# Designing a minibinder against a bacterial SCP2 sterol-binding domain-containing protein

Target sequence: MGGRGGADGHRAIGRRVLSGHVPAAVEEEELSTPADKFAEIRTRLEQNPQKLAGLTAVYQFELSGENGGTWHVDIKDGGGTLQEGPAANPGVTILMAADDFVALTDGKLDGTMAFMSGKLKVRGDMGLAMKLQSLVA

Starting binder sequence: GDEEVEKLAEKMLKELIEEFKSLSDEEKMNYFQEAMDEIRDFVEKRMKDPKRVERVLRRFLRVFLKEYNKWKKEYKKRKAQ

This is the structural model for those sequences.
Amino acid sequence: MGGRGGADGHRAIGRRVLSGHVPAAVEEEELSTPADKFAEIRTRLEQNPQKLAGLTAVYQFELSGENGGTWHVDIKDGGGTLQEGPAANPGVTILMAADDFVALTDGKLDGTMAFMSGKLKVRGDMGLAMKLQSLVA
Amino acid sequence: GDEEVEKLAEKMLKELIEEFKSLSDEEKMNYFQEAMDEIRDFVEKRMKDPKRVERVLRRFLRVFLKEYNKWKKEYKKRKAQ
């Protein structure tokens, strides 16, 4: 190994022991997206359908901004399915910023307050909108 | 002050509810959002105490929802027949 050994021994990257230093930089609750929240909602609907017993409705969510998009939840007698994209005939559409939706589902934003402040807009059945908190929290 | 603003907003709410009652079924479906937006804008621009704003808007929402729900119940009966 002639005169090249000294040049190859200074790879500071070998001290890249970062593998253990930033393991929890991403906290699910602090960095969650709407998609993460809808996965949680789907799980709750599967595990506890009686929470929404007596409700038959299609909720559409049109979320703006980064990580936004459109989702719908089809609820029948408390059981429900979650799908990405628009529904054919939603009973109610909820419109809000993606970050506000995450705050709503985290319990950091009250649904009635979101509506009163204009952060949450409703197209369609306002009565269904008032039941939103039970669906997303 | 905020008390006088609240009284004006109550009069506004009553007028919006009377207009709601006069609308067709199609017009009623989305009028609620528009009416509450108008009341919110009026109250937020003029009231100083944010906790009072919240209390007033929450009360107005309950009052208007009562009228909306009366109509919606009758509307559903008509569509089911």

Nothing here is measured at the bench: every structure and every effect on binding is a model's prediction.

## Round 1: N30W/Y68L

The N30W/Y68L variant is predicted to bind the target worse than the starting design. In that design, N30 on binder helix 2 hydrogen-bonds to the backbone of target G124, while Y68 on helix 3 lies against target M126 and hydrogen-bonds to its backbone. The variant has no reliable modelled pose. Either mutation could be responsible, since each replaces a small polar group that recognizes the target backbone.

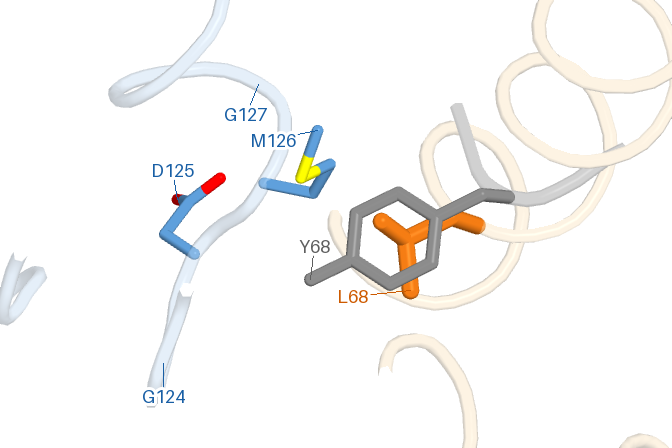
Y68L beside target G124, D125, M126 and G127, with the old side chain gray, the new one orange and target residues blue. These views use one predicted model apiece and draw its polar contacts as dashes; a bond that most other predictions lack is treated as absent in the text.

## Round 2: R40L/Y68A

With R40L/Y68A, predicted binding is far worse, and the binder cannot be placed with confidence. R40, on helix 2, originally rests against target M116 and S117, near the positive charge of target K121. Leucine removes that possible repulsion but shortens the side chain, while alanine removes the ring and hydroxyl of Y68. This pair does not separate the two effects.

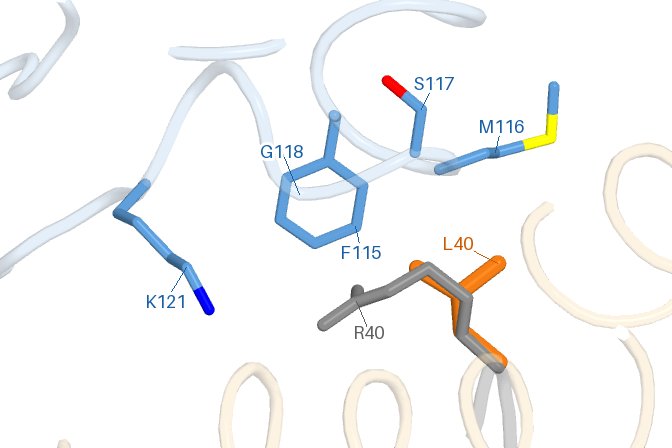
R40L laid onto the earlier pose, with target F115, M116, S117, G118 and K121.

## Round 3: L65M

Relative to the parent sequence, L65M makes the predicted interaction stronger. Leucine at this helix 3 position touches only target M130; methionine keeps that contact and reaches target M126 too. Its longer, unbranched chain probably adapts better to this hydrophobic surface. L65M joins the parent sequence.

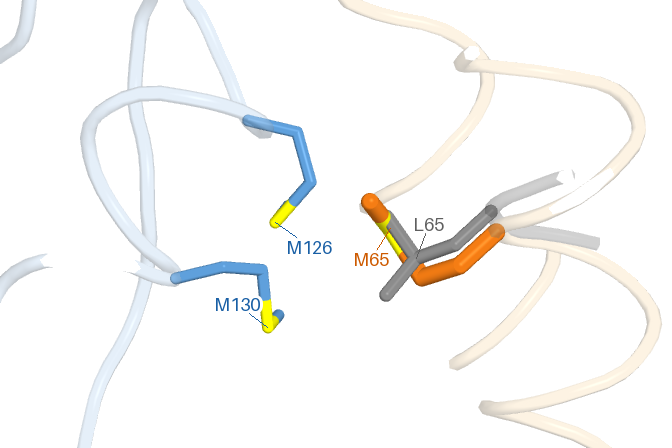
L65M with target M126 and M130.

## Round 4: Y68A

Y68A amounts to a large loss for predicted binding, leaving no dependable pose. A methyl group can replace neither the tyrosine ring against target M126 nor the hydrogen bond to its backbone. This mutation alone could therefore account for the result of round 2.

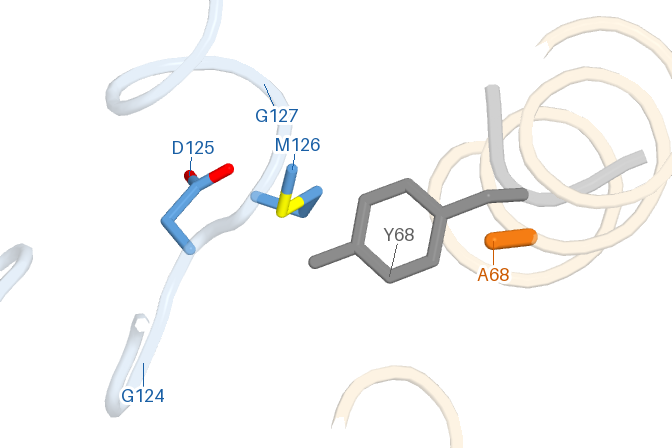
Y68A with target G124, D125, M126 and G127.

## Round 5: Q33I

As far as predicted binding goes, Q33I is highly detrimental. Q33, on helix 2, lies against target F115 and K121 and hydrogen-bonds to the backbone of target V122. The variant's placement is uncertain, but isoleucine cannot make that bond. The exposed target strand seems to need a polar partner, even beside an aromatic ring.

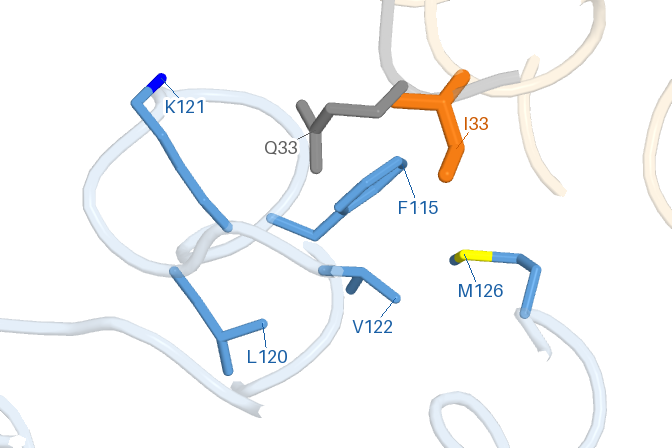
Q33I with target F115, L120, K121, V122 and M126.

## Round 6: L57W/M65W

Modelling L57W/M65W suggests much poorer binding. Both parent residues sit on helix 3 and meet target methionines: L57 touches M116, and M65 touches M126 and M130. No convincing pose emerges with the tryptophans, whose rigid rings may be too bulky at one or both sites.

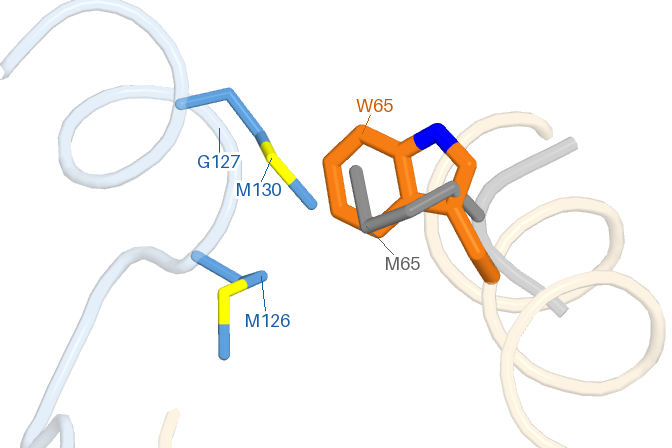
M65W with target M126, G127 and M130.

## Round 7: D37E

The D37E variant is expected to bind far worse. D37, on helix 2, forms a salt bridge with target K121. Glutamate keeps the charge and adds only a methylene group, yet the variant has no trustworthy pose. The reach of the carboxylate may matter, although the contacts do not explain so large an effect.

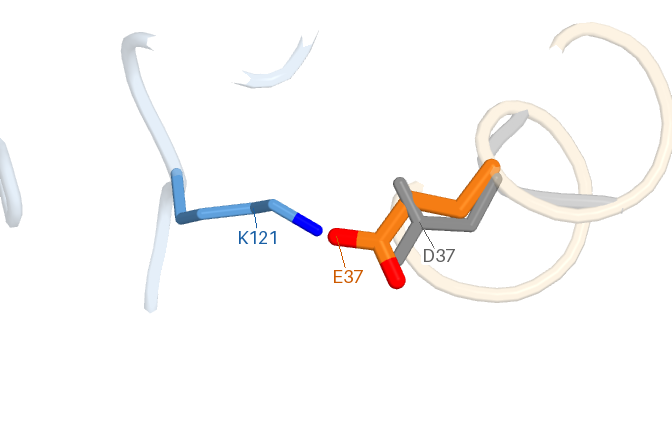
D37E laid onto the earlier pose, with target K121.

## Round 8: F32V/I39K

With F32V/I39K, predicted binding is far better. On helix 2, F32 touches target F115 and M126, whereas valine here keeps only M126. Position 39, on the same helix, has no lasting target contact as isoleucine or lysine. Elsewhere, binder M36 gains target M116 and binder M65 loses target M130.

Removing a bulky ring may let the helices settle differently, but these shifts do not clearly explain the gain, and neither mutation can be credited alone. Both join the parent sequence.

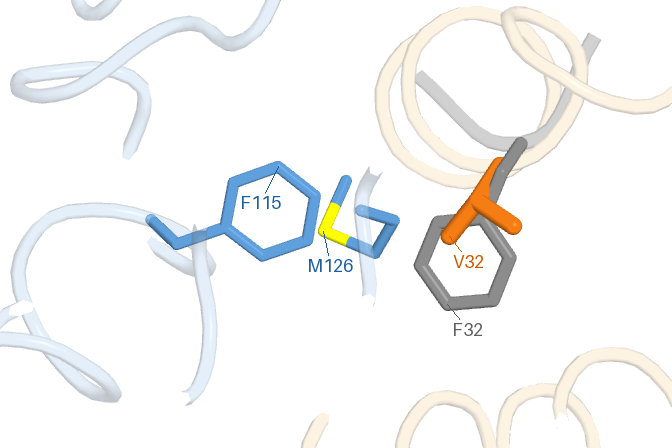
F32V with target F115 and M126.

## Round 9: M36W/K72D

Relative to the parent sequence, M36W/K72D makes the predicted interaction much weaker. Tryptophan at 36, on helix 2, keeps methionine's contacts with target F115 and M116 and adds a hydrogen bond to the F115 backbone. Binder R40, however, loses its own bond to that backbone. On helix 3, the salt bridge from K72 to target D125 gives way to neighboring negative charges. Repulsion is a likely cost, though the tryptophan may contribute.

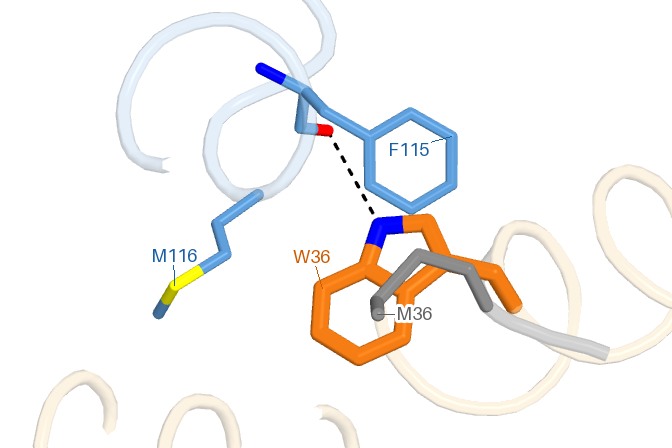
M36W with target F115 and M116.

## Round 10: M65V

M65V comes out as a loss for predicted binding. Methionine reaches target M126, while the short, branched valine makes no consistent contact with the target. Together with round 3, this suggests that position 65 needs reach as well as hydrophobicity.

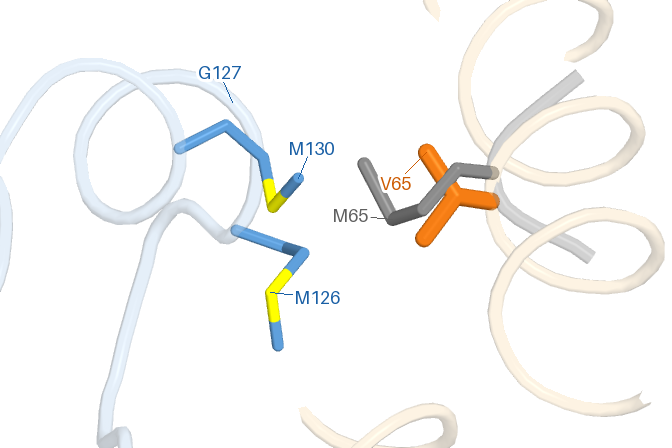
M65V with target M126, G127 and M130.

## Round 11: N30Y

For predicted binding, N30Y is strongly detrimental. Asparagine hydrogen-bonds to the backbone of target G124, and tyrosine only grazes that residue. A compact amide seems to suit this glycine loop better than a large ring, which also fits the result with tryptophan in round 1.

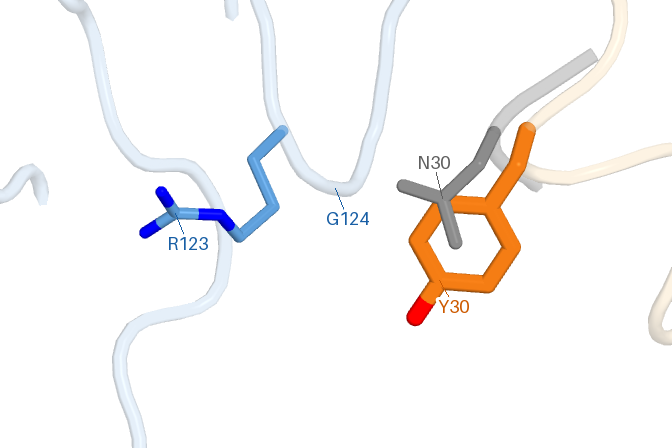
N30Y with target R123 and G124.

## Round 12: R40I/E54I

Modelling R40I/E54I points to much poorer binding, with no well-defined pose. In the parent, R40 hydrogen-bonds to the backbones of target F115 and M116 and rests against M116 and S117. E54, on helix 3, touches target M113. An isoleucine side chain cannot donate hydrogen bonds, so losing arginine is a plausible cause, but E54I may share the cost.

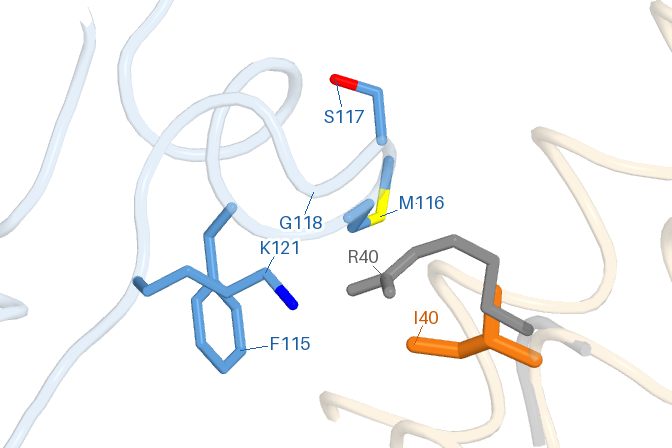
R40I laid onto the earlier pose, with target F115, M116, S117, G118 and K121.

## Round 13: F64M/K72R

The F64M/K72R variant is predicted to bind better. Position 64, on helix 3, has no persistent target contact before or after. Arginine at 72 preserves the salt bridge with target D125 and also lies against D125 and G127. Its broad guanidinium group may cover this site better than lysine does, although an indirect effect of F64M remains possible. Both mutations join the parent sequence.

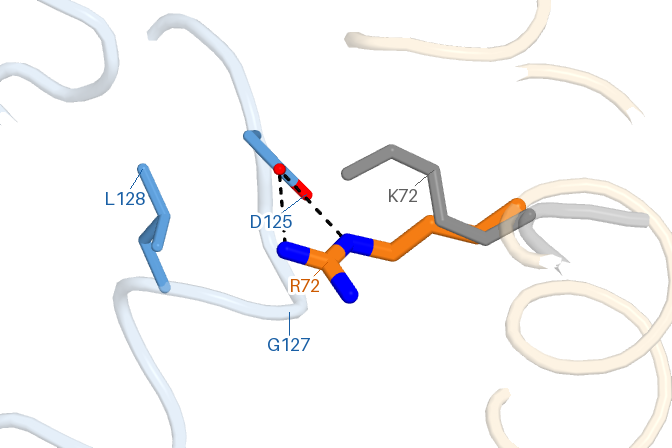
K72R with target D125, G127 and L128.

## Round 14: M36F/R72K

With M36F/R72K, predicted binding is worse. Phenylalanine at 36 touches target F115 and M116, as methionine does. Lysine at 72 keeps the salt bridge but gives up arginine's packing against target D125 and G127.

Other contacts shift as well: binder M29, V32 and L57 lose target G124, F115 and M116, respectively, while binder L61 gains M116. The result fits a preference for arginine at 72, but the new ring at 36 may also disturb the fit.

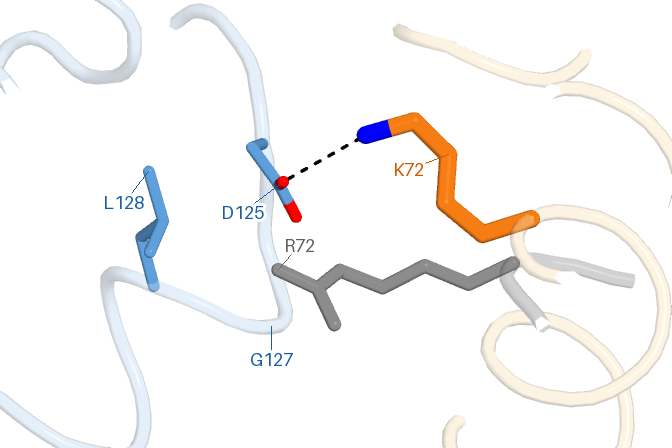
R72K with target D125, G127 and L128.

## Round 15: V32A/Y68F

Relative to the parent sequence, V32A/Y68F weakens the predicted interaction. V32, which in this parent touches both target F115 and M126, keeps only M126 as alanine. Phenylalanine at 68 still lies against M126 but lacks tyrosine's hydrogen bonds to target D125 and the M126 backbone. Binder Q33 also loses target F115, and binder L61 gains target M116. The missing hydroxyl, the smaller side chain at 32, or both may explain the decline.

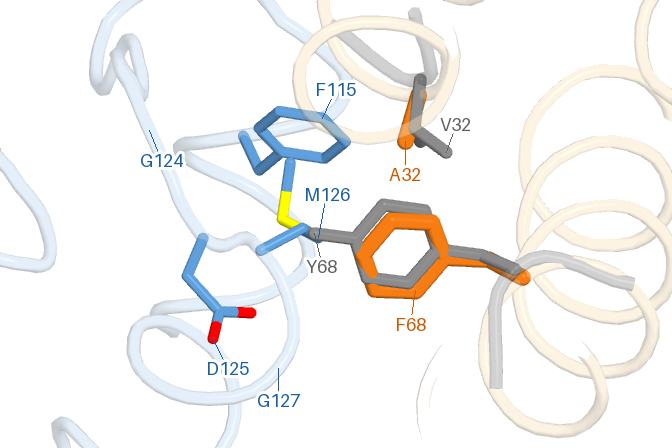
Y68F and V32A with target F115, G124, D125, M126 and G127.

## Round 16: M36L/R72D

M36L/R72D is a large loss for predicted binding. Leucine at 36 keeps target F115 but no longer reaches M116. Aspartate at 72 replaces arginine's salt bridge and packing with a negative charge beside target D125. Binder M29 loses target G124 and D125, and binder N30 loses its bond to G124, although binder Q33 gains packing on target V122. As in round 9, charge repulsion is a likely contributor, but position 36 changes too.

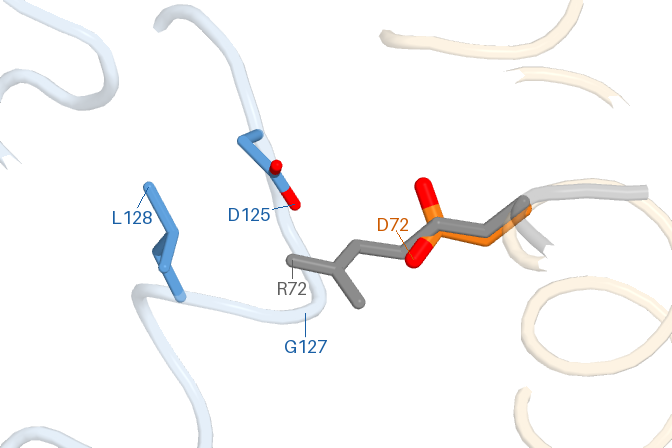
R72D with target D125, G127 and L128.

## The resulting design

The best design is the one from round 13, carrying F32V/I39K/F64M/L65M/K72R. It is predicted to bind far better than the starting design, and its interface is modelled with confidence.

Final binder sequence: GDEEVEKLAEKMLKELIEEFKSLSDEEKMNYVQEAMDEKRDFVEKRMKDPKRVERVLRRFLRVMMKEYNKWRKEYKKRKAQ

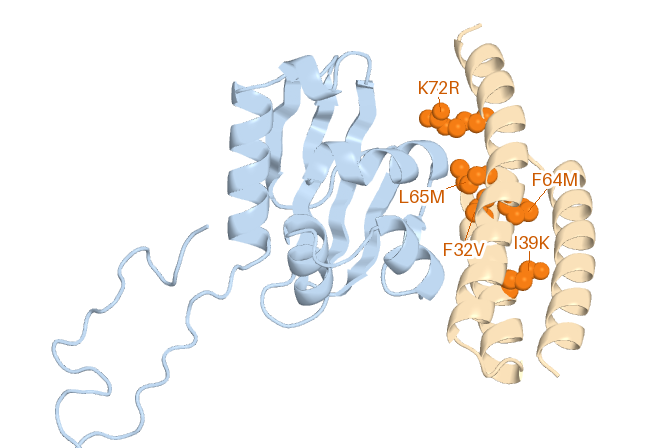
The whole final complex, with the target pale blue, the binder pale orange and side chains that differ from the start as orange spheres.

## What this target wants from a binder

The predictions favor moderately sized hydrophobic side chains over the target's F115, M116, M126 and M130. Binder V32, M36, L57, L61 and M65 cover this patch. The clearest preference is at 65, where methionine outperforms both leucine and valine. Variants with extra aromatic bulk at 36, or at 57 and 65, fare worse, though always with more than one mutation.

Around the patch, the predictions favor polar groups matched to the target backbone: binder N30 for G124, Q33 for V122, Y68 for M126 and, less certainly, R40 for F115 and M116. They also favor complementary charges, with aspartate at binder position 37 facing target K121 and a positive residue, probably best arginine, at 72 facing target D125.

The changes to avoid, on these predictions, are replacing the backbone-bonding residues with hydrophobic or aromatic alternatives, shortening position 65, lengthening D37 to glutamate and placing an acidic residue beside target D125.